# Fitting a minibinder to a hemerythrin-like protein

A lone phenylalanine stood out among the largely charged and polar side chains of the binding site. It belonged to the target, a hemerythrin-like domain-containing protein from a Betaproteobacteria bacterium, and lay on a mostly helical surface rich in glutamate and arginine.

Target sequence: MMPEHKALDAIELLLQDHRELEALLSEFEFLRKNHRQTDRVIANTCAELRMHDTLEASIFYAAVRDAADDDQTDRLVSDAEIEHDDILELVEQVESAPTDDPQRDAHFARLVTRVRAHVLSDETERFPMVKRVRRLDLETVTATMKKRKSALMTAMESGQM

Starting minibinder, 63 residues: AESRREAFYRLLEAFRSTVDGDDDDDDDPSDDEISTFFSLLRAFLDSDDPDFVQAILEFLRSL

Predicted structure:
Amino acid sequence: MMPEHKALDAIELLLQDHRELEALLSEFEFLRKNHRQTDRVIANTCAELRMHDTLEASIFYAAVRDAADDDQTDRLVSDAEIEHDDILELVEQVESAPTDDPQRDAHFARLVTRVRAHVLSDETERFPMVKRVRRLDLETVTATMKKRKSALMTAMESGQM
Amino acid sequence: AESRREAFYRLLEAFRSTVDGDDDDDDDPSDDEISTFFSLLRAFLDSDDPDFVQAILEFLRSL
Repeated sequence: MMPEHKALDAIELLLQDHRELEALLSEFEFLRKNHRQTDRVIANTCAELRMHDTLEASIFYAAVRDAADDDQTDRLVSDAEIEHDDILELVEQVESAPTDDPQRDAHFARLVTRVRAHVLSDETERFPMVKRVRRLDLETVTATMKKRKSALMTAMESGQM
Repeated sequence: AESRREAFYRLLEAFRSTVDGDDDDDDDPSDDEISTFFSLLRAFLDSDDPDFVQAILEFLRSL
């Protein structure tokens, strides 16, 4: 049976999130370089990062930790959790800054660097390791993540986030 | 076959090359054109339809 059907697994869902984040980060850099307004892209990126954290840290890596049976997997998951905490702290700082703060773009540029470093570590170190975690029930994790993502997307569209 | 990741970065590079070209006049993309490109790129990510890649490249040629 070929796994070619449309159903994305948990890793593919996170890879899609990473590309959406990269699109937002690239848009910010283009706007900033050309002295254009960045308010909307900053707000969209912060909202996307909060959704990504819920899916990746609270669901995906939590499940990986529960399934893990070795110290290396635990260490890689712990590193990801620290990175997510650092990123969310920066998100909060950016969201709390007044929109006319002259340093807001510089604060967000630091966030861009942190997000890209986190994504690189996910894609080059952690995701390959997760593929070897035999006790991980990837189908259940995927279903949980899809359901949560749909709920979060609906809340964002209604302005309840 | 080209993966979704490879197509995504190829489209980003095509955008950068188009807007960072020689600037032989003052036709920088408008805010609407920038927003349109990134909206199309995100729609490609949602649909995984290879016809989106061609549509985006045609949009870039119109800039």

The binder met this surface with two helices and the loop between them. Each design was made by editing the incumbent, the best design up to that point. Every structure and every effect on binding described here was computed, and none was measured in an experiment.

## 1. Phe8Glu/Val19Leu

In the binder's first helix, Phe8 lay against target Arg19, Glu22 and Ala23, while Val19 rested on the site's phenylalanine, Phe30. The edited design was far less likely to bind, by the model, and was dropped. It could not be placed reliably on the target. Trading a broad ring for a carboxylate near target Glu22 probably cost packing and added repulsion, although Val19Leu may have contributed.

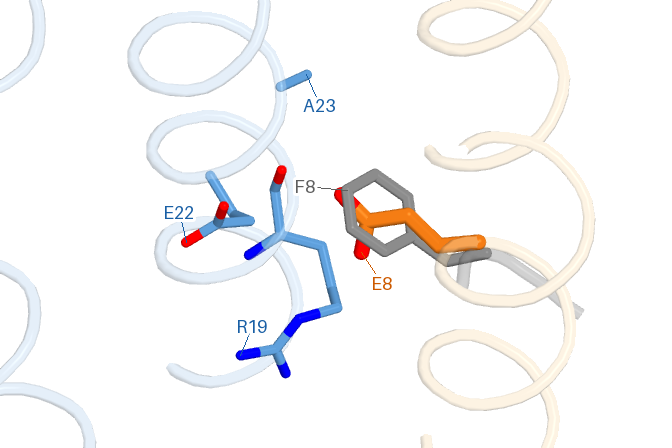
Phe8Glu laid onto the earlier design's pose, with the old side chain in gray, the new one in orange, and target Arg19, Glu22 and Ala23 in blue. The close-ups each come from a single predicted structure, whose polar contacts are dashed; some don't hold up in repeat predictions, and the text doesn't count them.

## 2. Ser35Asn

Ser35, in the binder's second helix, only grazed target Glu27. Predicted binding was essentially unchanged, and the starting design stayed. Asparagine grazed the same residue, so one small polar group apparently served as well as another. Binder Arg42 gained a salt bridge to target Glu27 without evident benefit.

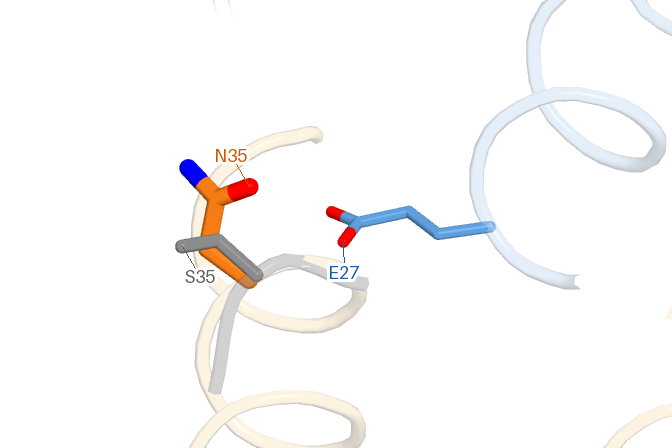
Ser35Asn beside target Glu27.

## 3. Tyr9His/Ser30His

Tyr9 of the first helix leaned on target Arg19 and Glu22, and Ser30 of the binder's loop brushed target Arg36. The design ranked worse and was set aside. His9 held no lasting contact, while His30 remained as peripheral as the serine. Binder Phe8 lost its packing on target Arg19, as did Leu45 on target Glu20, and binder Arg4 settled against the like-charged Arg19. The shorter ring at position 9 may have loosened this patch, though neither edit was tested alone.

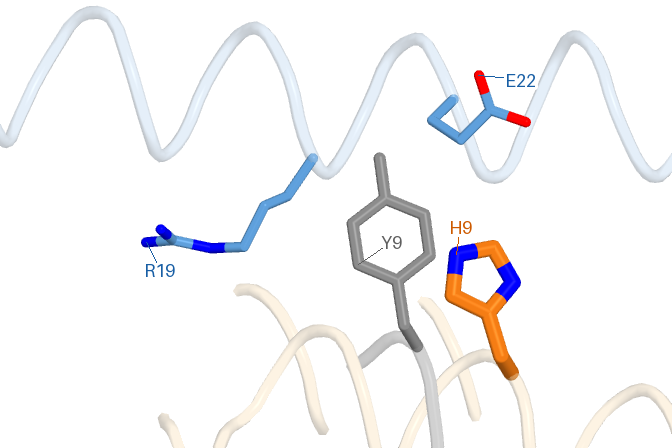
Tyr9His with target Arg19 and Glu22.

## 4. Leu12His

Leu12, midway along the first helix, made only glancing contact with target Glu22 and Ser26. The predicted effect was strongly negative, and leucine was retained. No dependable bound arrangement emerged. Such light contacts did not explain so large a loss; perhaps leucine supported the binder's own nonpolar packing in a way that polar histidine could not.

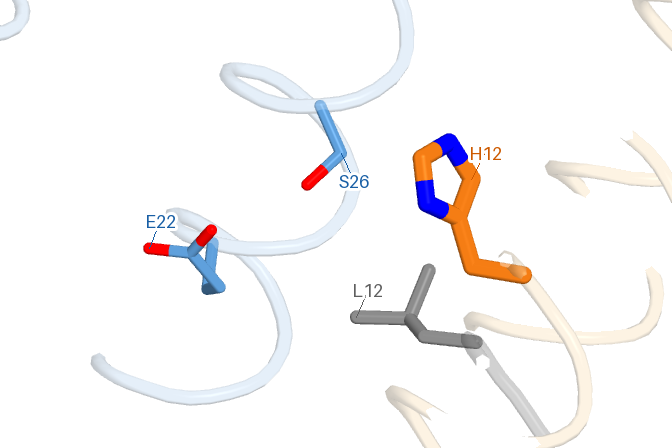
Leu12His with target Glu22 and Ser26.

## 5. Ser35Leu/Ser47Thr

Both serines belonged to the second helix, where Ser35 skimmed target Glu27 and Ser47 had no regular partner on the target. The pair was predicted to strengthen binding, and this design became the incumbent. Leu35 lightly touched target Arg40, and Thr47 stayed clear of the interface. The contacts offered little explanation. Leucine favors helices more than serine or asparagine does, which may have helped, but the credit belonged to the pair.

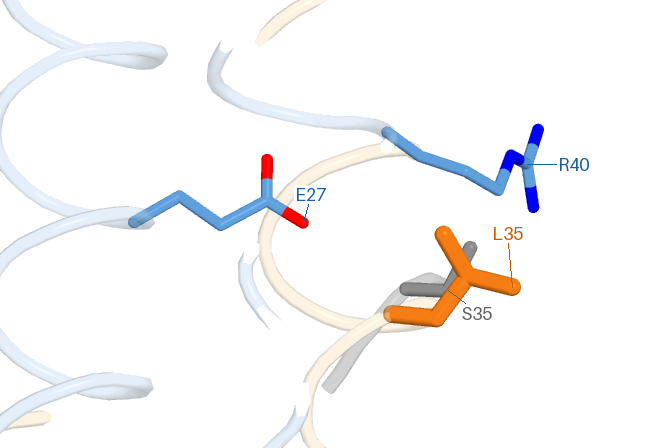
Ser35Leu with target Glu27 and Arg40.

## 6. Phe8Trp/Leu45Val

Binder Phe8 covered target Arg19, Glu22 and Ala23. From the second helix, Leu45 lay against target Arg19 and Glu20 and made a backbone hydrogen bond to Gln16. The design ranked far worse, leaving the incumbent in place, and gave no trustworthy pose. The larger indole might have crowded the patch, or β-branched valine might have unsettled its helix; the two effects could not be separated.

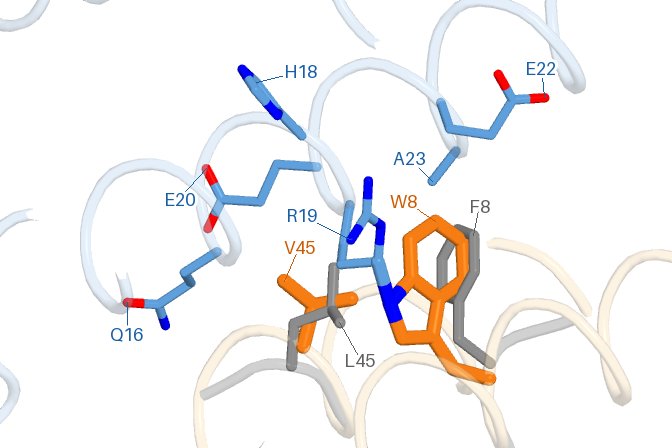
Phe8Trp/Leu45Val among target Gln16, His18, Arg19, Glu20, Glu22 and Ala23.

## 7. Ser30Thr

The binder's loop residue Ser30 sat just within reach of target Arg36. The predicted effect was about neutral, and the edit was not kept. Threonine made the same marginal contact, suggesting that its extra methyl group found nothing useful to cover.

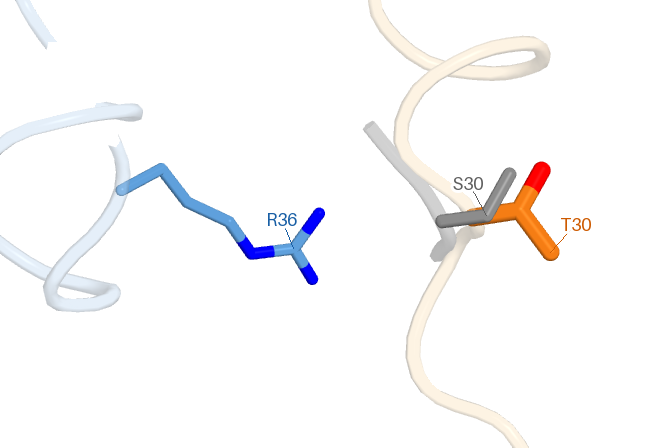
Ser30Thr next to target Arg36.

## 8. Arg16Trp

Arg16 of the first helix formed a hydrogen bond with target Ser26 but also lay near a like charge, target Arg116. With tryptophan there, the binder was less likely to bind, by the model, so arginine stayed. The indole spread over target Glu29, Phe30 and Lys33, but the hydrogen bond disappeared and binder Leu41 lost its packing on target Ala23. The added surface apparently did not repay those losses.

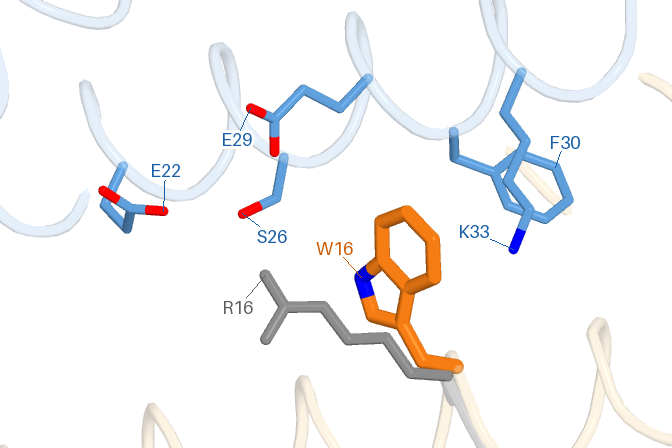
Arg16Trp with target Glu22, Ser26, Glu29, Phe30 and Lys33.

## 9. Arg5Lys/Ile34Val

Arg5, early in the first helix, formed a salt bridge with target Glu123 while lying close to target Arg19. Ile34 of the second helix rested on target Leu31 and Arg36. The design ranked better, and both edits were carried forward. Lys5 kept the salt bridge and the like-charged neighbor, whereas Val34 now lay against target Phe30. The smaller side chain may have fitted that ring more snugly, though lysine could also have contributed.

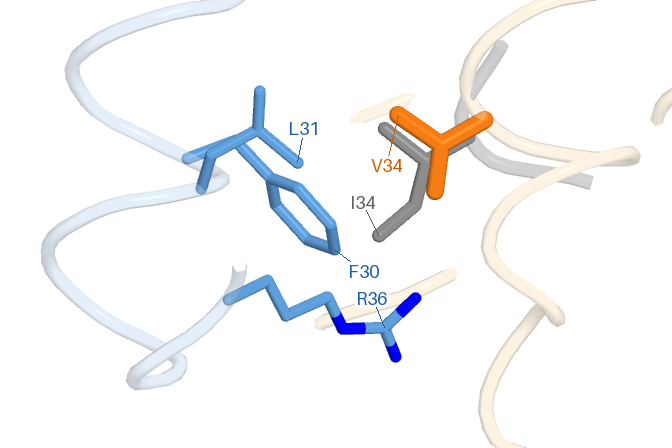
Ile34Val with target Phe30, Leu31 and Arg36.

## 10. Asp31Glu/Arg42Phe

In the second helix, Asp31 paired with target Arg36. Binder Arg42 stretched across target Glu20, Ala23 and Leu24, forming a salt bridge with the glutamate. These edits were predicted to weaken binding greatly and were discarded. Glu31 scarcely reached its former partner, and Phe42 preserved the packing but had no charge to offer. The lost salt bridges were the likely cause, in unknown proportion. Even with its charge conserved, the longer acid had not maintained the pairing.

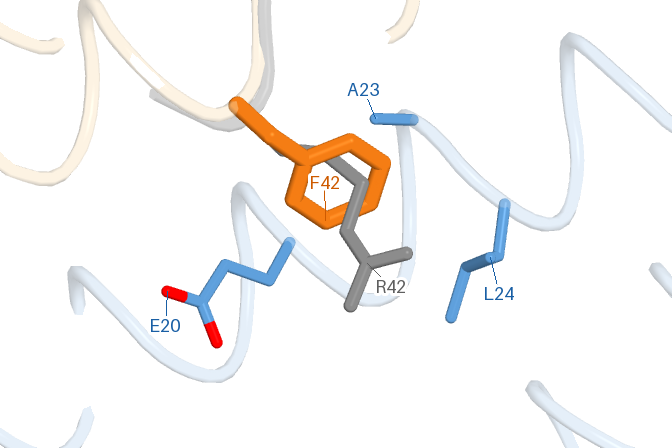
Arg42Phe with target Glu20, Ala23 and Leu24.

## 11. Phe8Val/Leu35Tyr

The ring of binder Phe8 sat on target Arg19, Glu22 and Ala23, while Leu35 lay at the fringe of target Glu27 and Arg40. By the model, binding became far less likely, and the incumbent stood. No credible complex was obtained. Valine was plausibly too short to span the patch under the ring, although the bulky tyrosine may also have interfered.

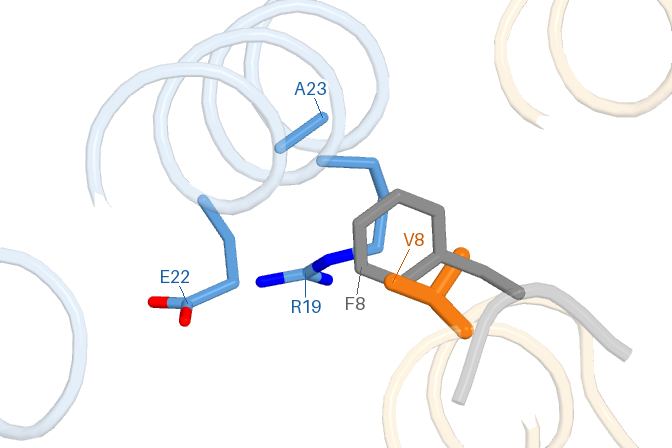
Phe8Val with target Arg19, Glu22 and Ala23.

## 12. Phe8Tyr/Val34Tyr

One edit added a hydroxyl to the binder's ring over target Arg19, Glu22 and Ala23; the other enlarged Val34, which touched target Phe30. The predicted effect was severely negative, and neither was kept. The binder's placement was uncertain. The hydroxyl may have lacked room or a partner, or Tyr34 may have overfilled its space. All four replacements of Phe8 had fared badly, but each in the company of another edit.

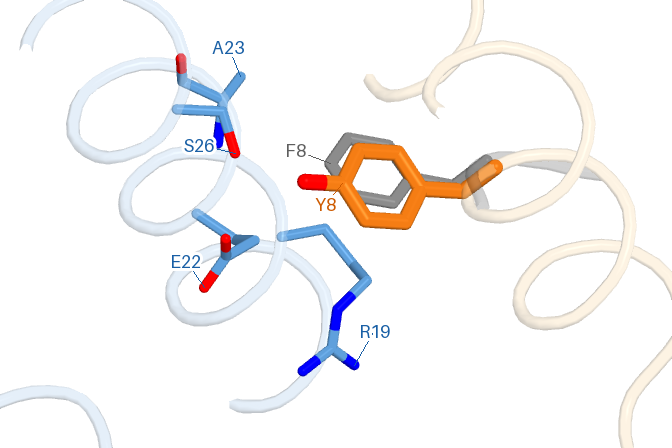
Phe8Tyr laid onto the earlier design's pose, with target Arg19, Glu22, Ala23 and Ser26.

## 13. Leu45Ala

Late in the second helix, Leu45 contacted target Arg19 and Glu20 and made a backbone hydrogen bond to target Gln16. Alanine made the design more likely to bind, by the model, and it became the incumbent. Ala45 retained both packing partners without the hydrogen bond, and binder Arg42 gained a salt bridge to target Glu48. A small, helix-favoring residue probably let the helix seat more comfortably, a benefit that branched valine need not have shared.

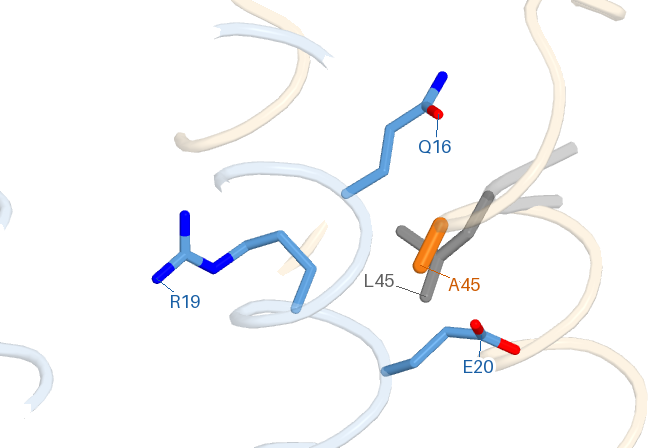
Leu45Ala with target Gln16, Arg19 and Glu20.

## 14. Lys5Asn/Tyr9Arg

In the first helix, Lys5 bridged to target Glu123 and lay along target Arg19 despite their like charges, while Tyr9 leaned on target Glu22. The design ranked far worse and was not adopted. Asn5 formed a hydrogen bond with target Arg19, but the salt bridge was gone, and Arg9 found no stable partner despite the nearby glutamate. Losing the ion pair and the aromatic packing together probably outweighed the new bond.

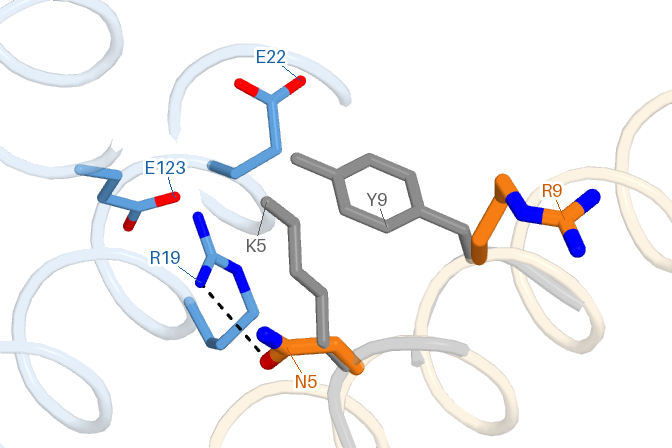
Lys5Asn/Tyr9Arg with target Arg19, Glu22 and Glu123.

## 15. Arg4Pro/Asp23Ser

Arg4, near the start of the first helix, brushed target Gln16, and Asp23 of the binder's loop had no persistent target contact. The predicted effect was positive, and both edits entered the incumbent. Pro4 grazed target Arg19, and Ser23 remained unengaged. Elsewhere, binder Asp48 gained a salt bridge with target Arg19, along with packing and a hydrogen bond to Gln16, and the charge of binder Lys5 no longer sat near that arginine. Less positive charge around target Arg19 may have helped, although neither edit was isolated.

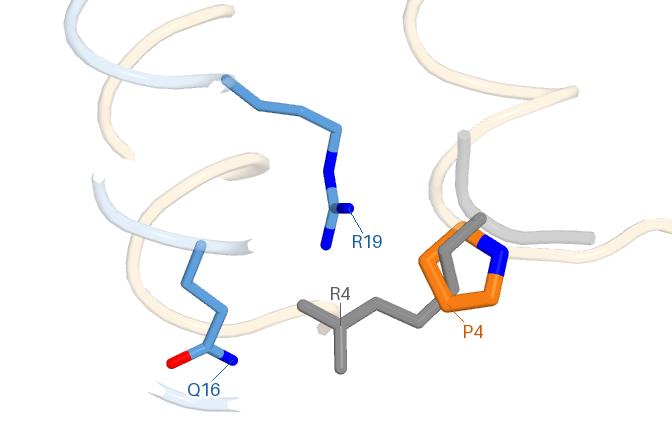
Arg4Pro with target Gln16 and Arg19.

## 16. Leu41Ile/Asp46Asn

In the second helix, Leu41 covered target Ala23, and Asp46 paired with target Lys149 while lying near the like-charged Glu20. The edits were predicted to weaken binding sharply and were rejected. The binder shifted: Ile41 hardly reached target Ala23, and Asn46 exchanged the salt bridge for contact with target Gln16 and a hydrogen bond to Glu20.

Binder Phe38 now met target Phe30, and binder Ala45 and Val53 made new contacts with target Arg19. However, Lys5 lost its bridge to target Glu123, and Phe8 came off target Arg19 and Glu22. Either edit might have prompted this apparently costly rearrangement.

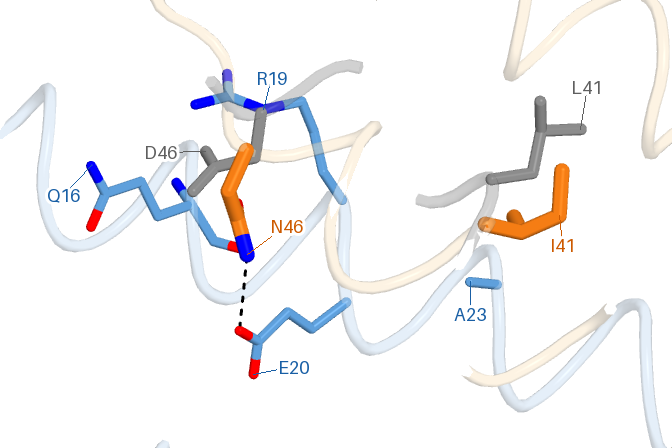
Leu41Ile/Asp46Asn, with the old binder laid onto the new pose, beside target Gln16, Arg19, Glu20 and Ala23.

## The final design and the preferences of the site

Design 15 was the best overall and ranked far better than the start, with a confidently predicted interface. It carried Arg4Pro/Arg5Lys/Asp23Ser/Ile34Val/Ser35Leu/Leu45Ala/Ser47Thr.

Final sequence: AESPKEAFYRLLEAFRSTVDGDSDDDDDPSDDEVLTFFSLLRAFADTDDPDFVQAILEFLRSL

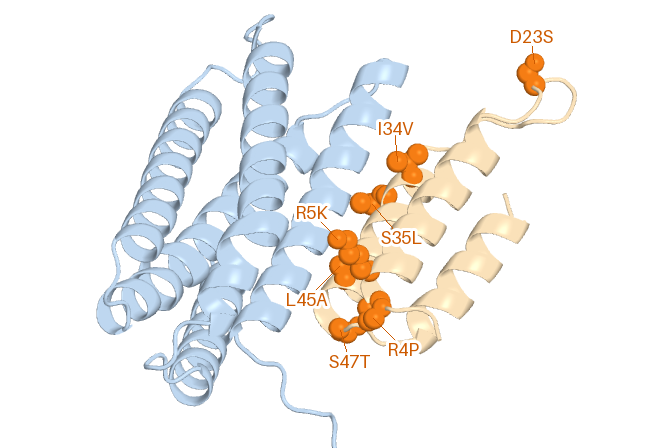
The whole final complex, with the target in pale blue, the binder in pale orange and the side chains that differ from the start as orange spheres.

The predictions favored a nonpolar binder face, even against this charged surface, whose long side chains offered methylene groups for packing. On the first helix, that meant phenylalanine at position 8 over target Arg19, Glu22 and Ala23, supported by Tyr9 and Leu12. Binder Phe15, Val19 and the compact Val34 gathered around target Phe30. On the second helix, Leu35 met target Arg40, the unedited Phe38 covered target Ser26 and Glu27, and Leu41 covered target Ala23. At position 45, alanine was preferred to leucine.

Around that face, the favored designs matched charges: binder Lys5 with target Glu123, Asp31 with target Arg36, Arg42 with target Glu20 and Glu48, Asp46 with target Lys149, and Asp48 with target Arg19. Single edits argued against histidine at binder position 12 and tryptophan at 16. Paired edits, with less certainty about each position, argued against replacing the rings at 8 and 9, placing tyrosine at 34 or 35, or giving up a salt bridge for a neutral contact.